# Fitting a minibinder to a Fis family transcriptional regulator

The surface that this binder covers on its target, a Fis family transcriptional regulator, is built mostly from helices, with loops contributing further patches. It mixes nonpolar side chains with acidic and basic ones. The binder is a helical protein of 85 residues.

Target sequence: MAGNKKPRKAYRPRAINPTVGIDVLERRTPMDIAQTTDLGIAYHVALDEMLKGRGTEEHWSTVVCALNITLVLTERGYGAGLIDVVKSALDGAVRTRDRARKFGKWGFDGDAMNYIRMSLELHDEQMRVTTKAVVLDALAEVHRRIDSGECFKEAA

Starting binder sequence: SETYLDKDQKEKFLRYFREVVKLLLYDNIRERKLAAGGVTEEEASEYTEEEKAKVDVDADEIIDVIKNNPEHTGEEFLKLLNKSN

This is the structural model for those sequences.
């Protein structure tokens, strides 16, 4: 009897319905304010280092990780009116990476800087008001996009 | 129109993800201490070295699950977080 020993998991596409929303609300526990501050310090410090001319690839990566989580949460309705701001911030991050790969300096251009600052402020608010389940789902989605090759695209 | 991370950033994103998972695990410990009673908010947020070590181990386990099962949802990961605590 040669069978498949690895059973297929049932696919459960994400859907908006009142039952799912109620379950998430019953598990609503915001992250502790001290831990939320520690996470915010990481990407705000990284941004500040880039502004002061001490930016590194690691600082850039920290900012971009936060921005991609912000993008997913914004797509899902958390600050939806700022989606173009978040996309503009990510476009600016791509420009910085492309320049840094040629010239070895990690700095955001002036056009990008305001969008990135606004987007990280949005991220702060998103992390304060969403649930653990919503945050984990956004993280898993960013990971899925990276793993499947659906990474952010350069602006035309 | 989609925005995506560079594949060179996969490992850096997993480290970031791990740090967020750790924050969630610490919060679960804090919540259990408060539910048990007899401590202040400040006391509940004071983690022992044993608690920190367990958080690191559990975070690594959750990240390993994510790396090997990219189709998992946030609800499934939340169940893993709650079992680890």

Each trial makes one or more mutations in the reference, meaning the best design so far, and is compared with it. All structures and binding effects here come from computation rather than experiment.

## Helix 1 and the flanking contacts

Trial 1. What does K10Y do in the binder's first helix?

Prediction: It scores level with the reference and is not kept. Binder Lys10 lies against target Ile146 and forms a salt bridge with Asp147. Tyrosine keeps the Ile146 contact and trades the bridge for packing and a hydrogen bond with target His143. The pose shifts, and the gains may simply offset the losses.

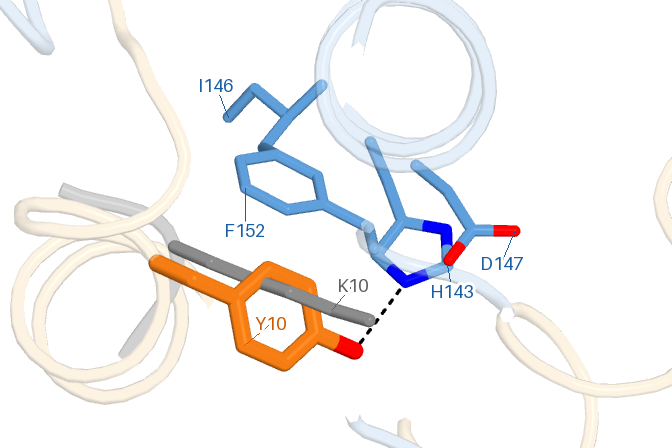
K10Y, with the old side chain in gray, the new one in orange, and target His143, Ile146, Asp147 and Phe152 in blue. Here and below, any dashes link polar atoms that lie close in one sampled model; the discussion ignores those that don't recur across predictions.

Trial 2. How does Y4W, in the N-terminal loop, fare together with Q9D and E31Q in helix 1?

Prediction: The set roughly ties, so the reference stands. Binder Trp4 gives up tyrosine's backbone hydrogen bond to target Phe152 but reaches the nonpolar Leu71, Leu90 and Val94. Binder Asp9 exchanges contact with target Trp60 for a salt bridge to Arg97, while Gln31 loses hold of target Thr29 and Lys132. Opposing effects could be hidden in the total.

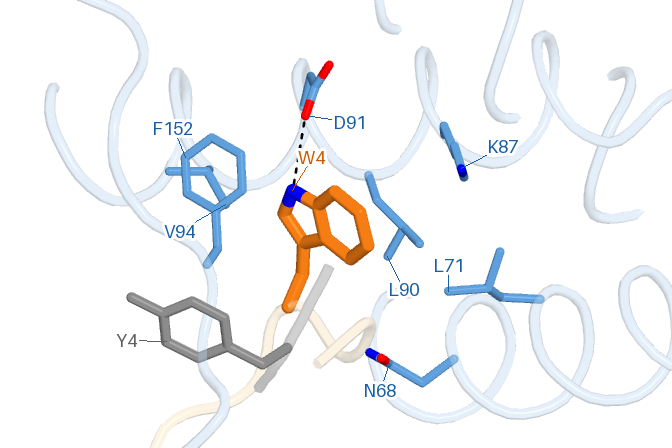
Y4W among target Asn68, Leu71, Leu90, Asp91, Val94 and Phe152.

Trial 3. What follows from reversing a helix 1 charge with K12E?

Prediction: The standing hardly changes, and lysine stays. Binder Lys12 only grazes target Glu57, Glu58, Ser61 and Cys65; glutamate settles against Ser61 in a shifted pose. An acid near other acids might be repelled, but this position seems too loosely engaged for that to matter.

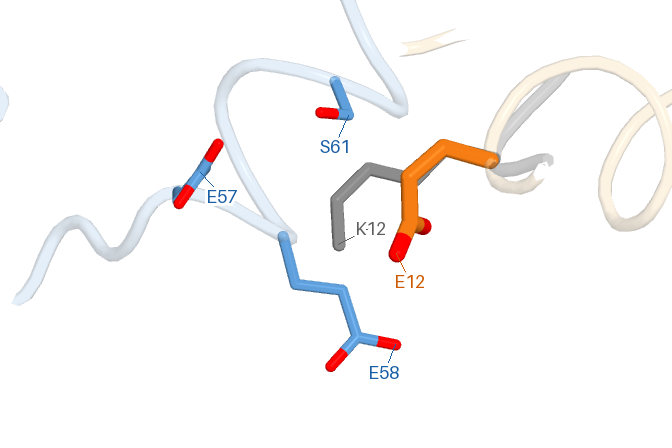
K12E beside target Glu57, Glu58 and Ser61.

Trial 4. What happens when F17L and V20L in helix 1 join I66A in helix 3?

Prediction: This variant comes out far behind and is dropped. Binder Leu17 keeps target Leu139 but loses Ala140, and Ala66 scarcely reaches target His143, which isoleucine covered. Binder Leu20 adds target Ile33 and Leu39 to valine's contact with Leu139. As the pose shifts, binder Leu14 also leaves His143. Uncovering that histidine may be costly, though no mutation can be blamed individually.

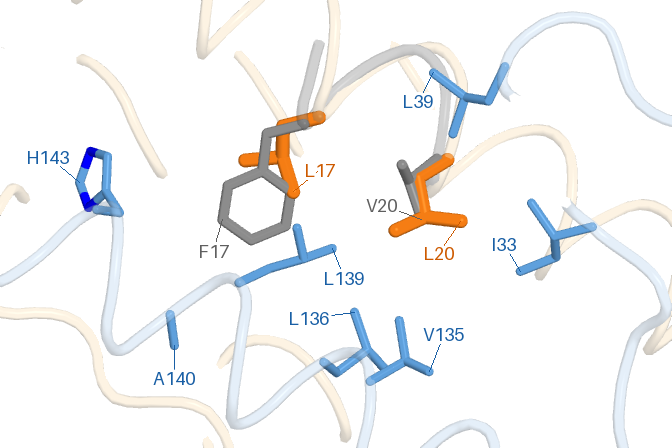
V20L and F17L with target Ile33, Leu39, Leu139, Ala140 and His143.

Trial 5. Does the charge reversal E75K in helix 4 matter?

Prediction: It lands about even and is set aside. Glutamate and lysine both just brush target Ala133, so neither charge appears to have a partner across the interface.

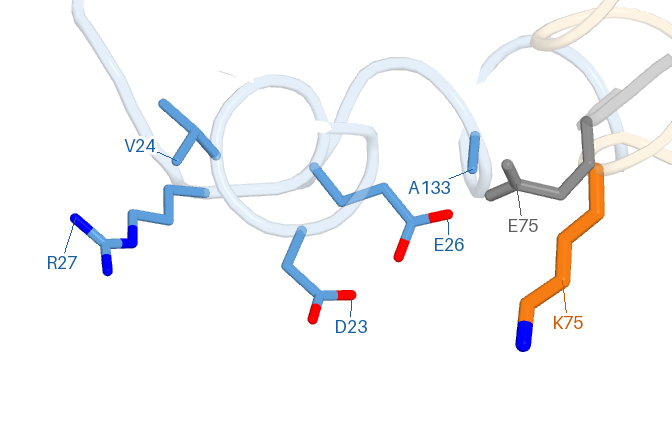
E75K with target Asp23, Glu26, Arg27 and Ala133.

Trial 6. How do the loop mutations T3V and T73W combine with F17Y?

Prediction: Together they score far below the reference, which remains. In a shifted pose, binder Val3 leaves threonine's spot at target Leu90 for Val142, Arg145 and Ile146, adding backbone hydrogen bonds to Glu150 and Phe152. Binder Trp73 finds no lasting partner, where threonine skimmed target Asp137. Binder Tyr17 still meets target Leu139 and Ala140. Its hydroxyl may suit that nonpolar patch poorly, but the contacts do not identify the cause.

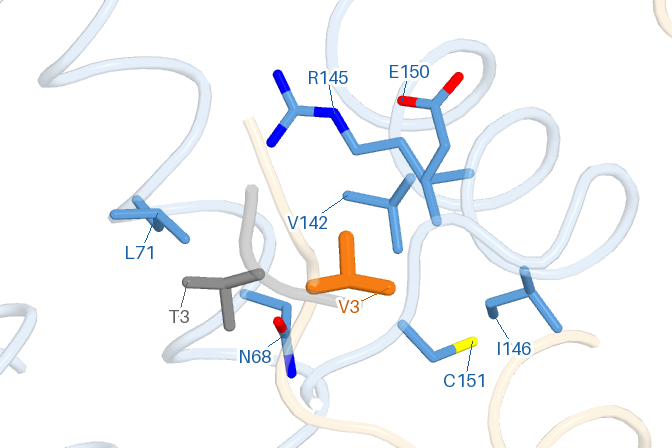
T3V near target Asn68, Val142, Arg145, Ile146, Glu150 and Cys151.

## Polar contacts and the N-terminal loop

Trial 7. What does E31Q do on its own?

Prediction: It comes out neither ahead nor behind, and glutamate is retained. Binder Glu31 hydrogen-bonds to target Thr29 and pairs with Lys132, whereas neutral glutamine only skims Thr29. Exposed polar interactions compete with water, which may explain why these are dispensable.

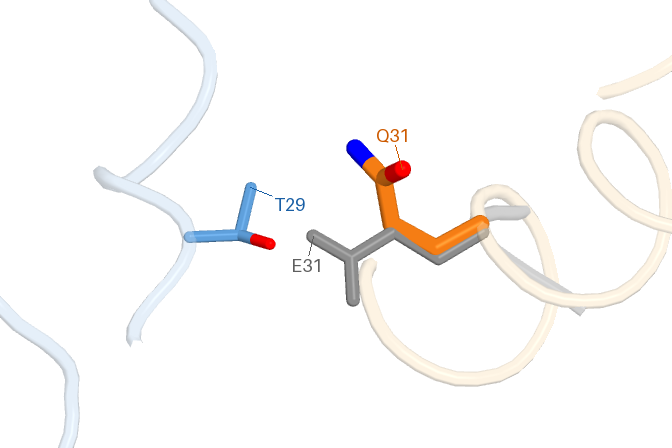
E31Q by target Thr29, with the old binder laid onto the new pose.

Trial 8. What if D6V makes the N-terminal loop more hydrophobic?

Prediction: The result is a near tie, leaving the reference unchanged. Binder Asp6 forms a salt bridge with target Arg101. In the new pose, valine instead nestles against target Trp60, Val64, Leu90 and Val94, and its backbone bonds to Asn68. Nonpolar burial plausibly compensates for the lost charge pair.

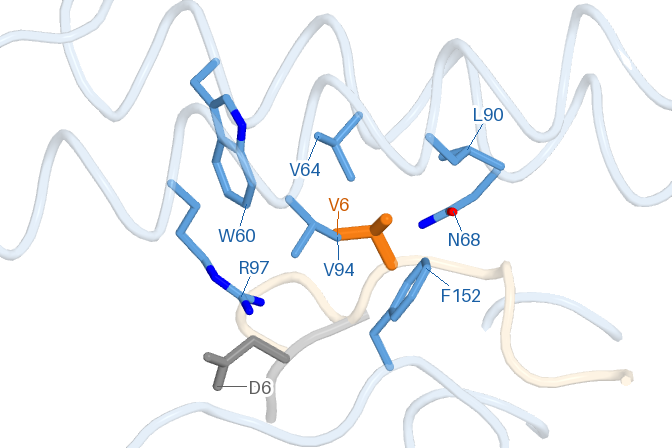
D6V with target Trp60, Val64, Asn68, Leu90 and Val94, the old binder superimposed on the new pose.

Trial 9. How does removing a helix 4 charge with E75A fare?

Prediction: It matches the reference closely and is not adopted. Binder Glu75 made only glancing contact with target Ala133, while alanine's backbone hydrogen-bonds to Asp137. With acidic, basic and small neutral residues scoring alike, this side chain seems to contribute little.

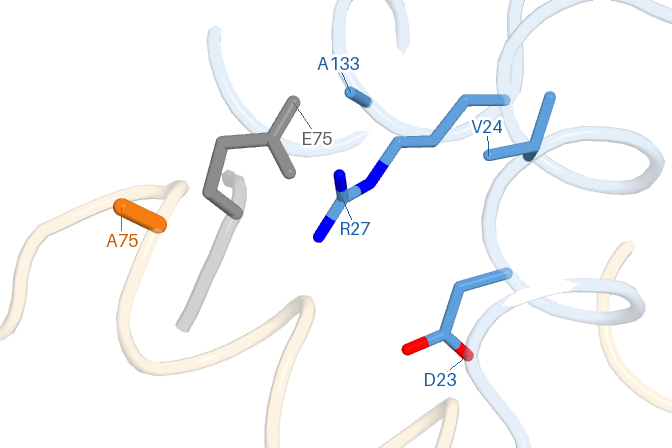
E75A with target Asp23, Val24, Arg27 and Ala133.

Trial 10. What comes of deleting a hydroxyl with Y4F?

Prediction: The design scores about the same, so tyrosine stays. Binder Tyr4 rests on target Phe152 and Lys153. Phenylalanine loses the backbone bond to Phe152 and moves among target Trp60, Val64, Leu90, Ala93 and Val94. That setting suits an aromatic ring, but binder Leu24 and Leu81 come off target Leu136, perhaps cancelling any benefit.

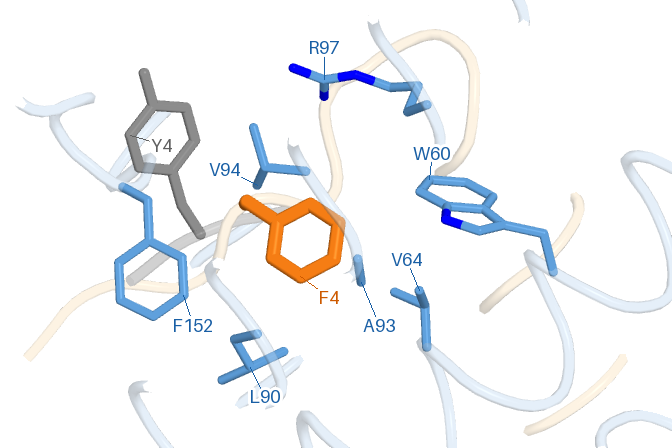
Y4F among target Trp60, Val64, Leu90, Ala93, Val94 and Phe152.

## Along the target helix bearing Leu139 and His143

Trial 11. What is the effect of P70K, in the loop between binder helices 3 and 4?

Prediction: It runs level with the reference and is not carried forward. Binder Pro70 hovers at the edge of target His143, Arg144 and Asp147. Lysine makes a salt bridge to Asp147, possibly worth no more than the loop rigidity that proline supplied.

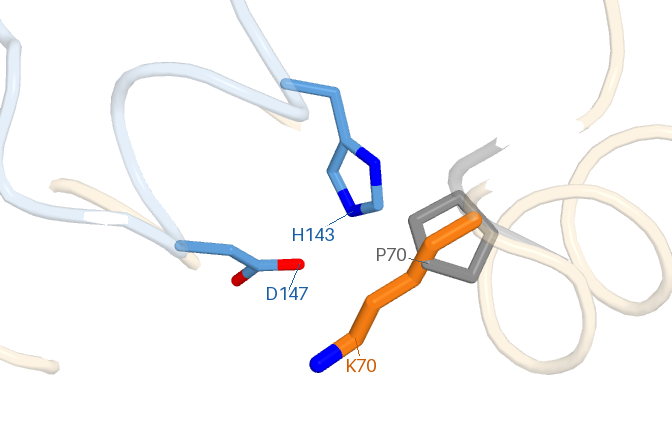
P70K beside target His143 and Asp147.

Trial 12. And P70A at the same position?

Prediction: Again the standing is about even, and proline remains. Alanine loses even proline's faint contacts, with no steady partner of its own. Since it scores like both proline and lysine, neither rigidity nor the salt bridge appears to count for much.

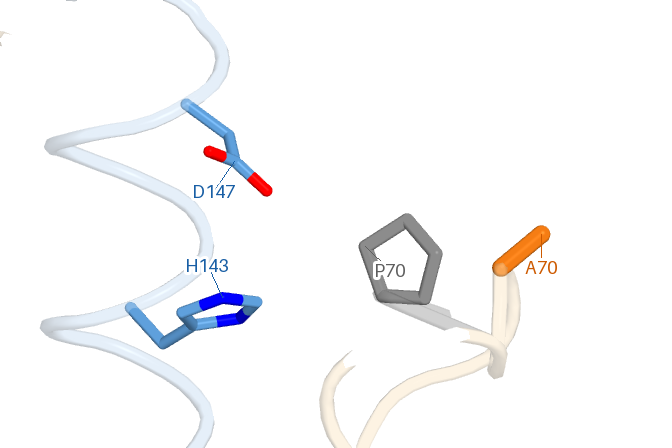
P70A with target His143 and Asp147.

Trial 13. Further along that loop, what does H72Y do?

Prediction: It comes out ahead and becomes the reference. Binder His72 only grazes target Ala140, and tyrosine is similarly tentative with Ala140 and Arg144. The pose shifts, however: the backbone of binder Pro70 bonds to target Arg144, and binder Glu75 meets target Ala133. The benefit may be indirect, as tyrosine's own contacts do not explain it.

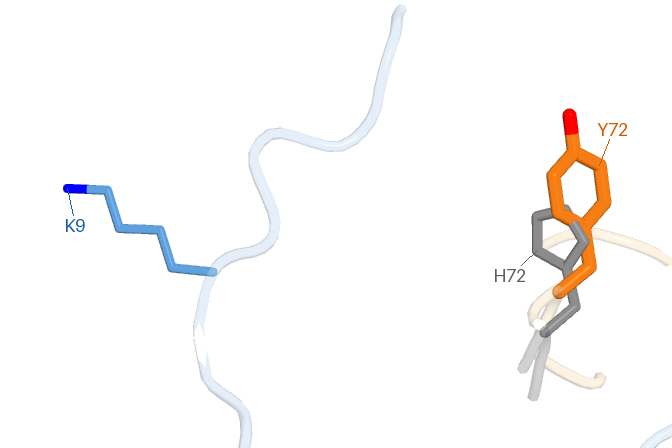
H72Y shown with target Lys9.

Trial 14. With Tyr72 in place, what happens when F17A removes a ring from helix 1?

Prediction: The variant scores above the reference and replaces it. Binder Ala17 still touches target Leu139 but releases Ala140, which binder Ile66 now reaches. Binder Tyr16 also gains target Thr62. A smaller residue may let its neighbors seat better. Leucine and tyrosine here were tried only alongside other mutations and before H72Y, so their individual effects remain unknown.

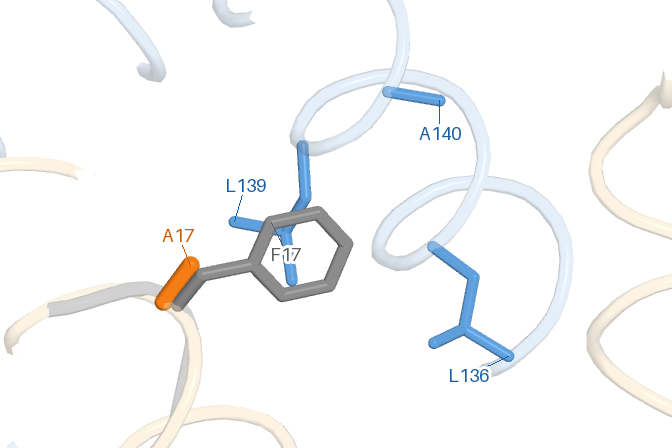
F17A near target Leu136, Leu139 and Ala140.

## The start of helix 1 and the contacts around target Ile146

Trial 15. How does Q9I fare in the design carrying H72Y and F17A?

Prediction: It makes no appreciable difference and is left out. Binder Gln9 and its replacement both lean on target Trp60. Isoleucine is more hydrophobic but finds no additional partner, which may be why nothing is gained.

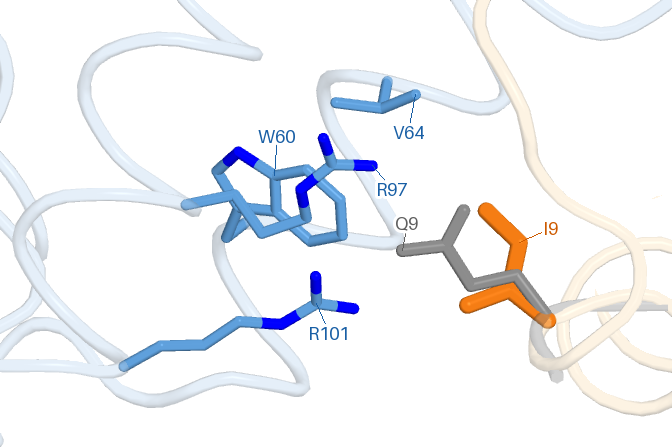
Q9I with target Trp60, Val64, Arg97 and Arg101.

Trial 16. What results from the loop mutations T3V and Y72I together with F77L in helix 4?

Prediction: The trio comes out ahead, and all three enter the reference. Binder Thr3 by now lies against target Arg145 and Cys151; valine adds Ile146 and a backbone-to-backbone hydrogen bond with Phe152. Binder Ile72 bonds through its backbone to target Arg144, which tyrosine only brushed. Binder Leu77 keeps target Leu136 but loses Ala140, and binder Asp8 gains a salt bridge to target Arg101. Better-anchored loops may be responsible, but the credit cannot be divided, and T3V also belonged to the set that fell far behind in trial 6.

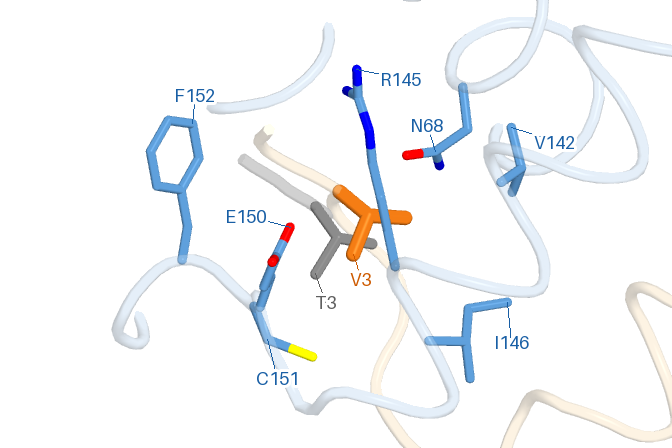
T3V alongside target Arg145, Ile146, Cys151 and Phe152.

Trial 17. What does F13L do in helix 1?

Prediction: It scores below the reference, so phenylalanine stays. Binder Phe13 spans target Cys65, Ile69, Leu139, Val142, His143 and Ile146. Leucine no longer reaches Ile69 or Leu139, suggesting that it underfills this largely nonpolar pocket. The salt bridges from binder Glu2 and Asp8 to target Lys87 and Arg101 also disappear.

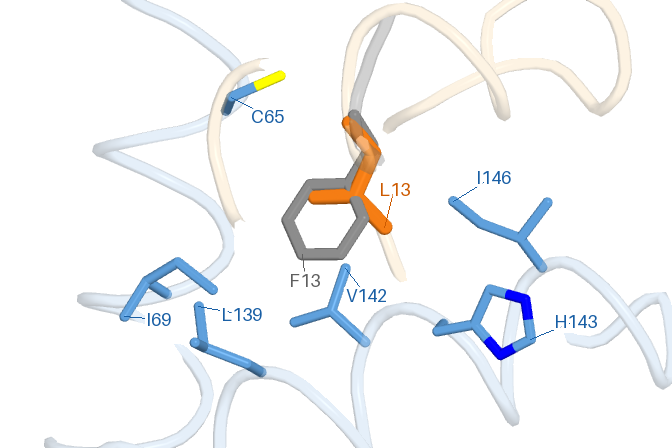
F13L among target Cys65, Ile69, Leu139, Val142, His143 and Ile146.

## The whole interface

The best design is that of trial 16, which differs from the start by T3V, F17A, H72I and F77L. It comes out far ahead of the start in the prediction, and its interface is modelled with confidence.

Final binder sequence: SEVYLDKDQKEKFLRYAREVVKLLLYDNIRERKLAAGGVTEEEASEYTEEEKAKVDVDADEIIDVIKNNPEITGEELLKLLNKSN

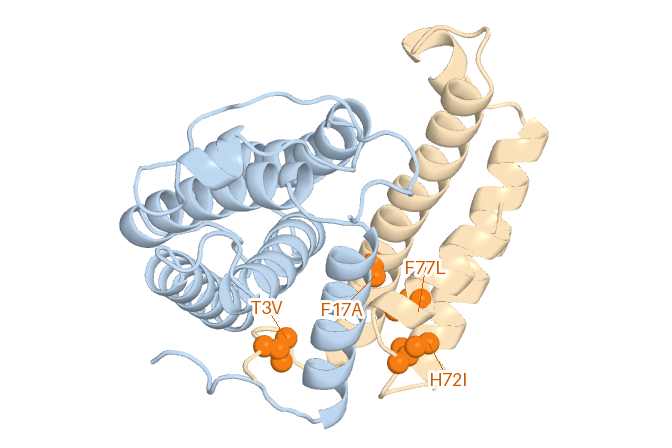
The final complex, with the target in pale blue, the binder in pale orange, and side chains that differ from the start as orange spheres.

The predictions favor a nonpolar face on binder helix 1. An aromatic Phe13 fills the pocket between target Ile69 and Leu139, with a small alanine nearby at binder position 17. Binder Tyr16, Val20, Leu23 and Leu24 extend this face toward target Leu39 and Met31, while leucines at binder positions 77, 78 and 81 cover target Leu136. These supporting roles rest on modelled contacts rather than isolated mutations.

Around that core, the favored design has nonpolar Val3 and Ile72 in its loops, their backbones hydrogen-bonded to target Phe152 and Arg144. Binder position 4 accepts any of the aromatic residues tried, and positions 6, 9, 10, 12, 31, 70 and 75 tolerate different chemistry without a predicted gain. The changes to avoid are shrinking Phe13 to leucine and the combinations F17L/V20L/I66A and T3V/F17Y/T73W.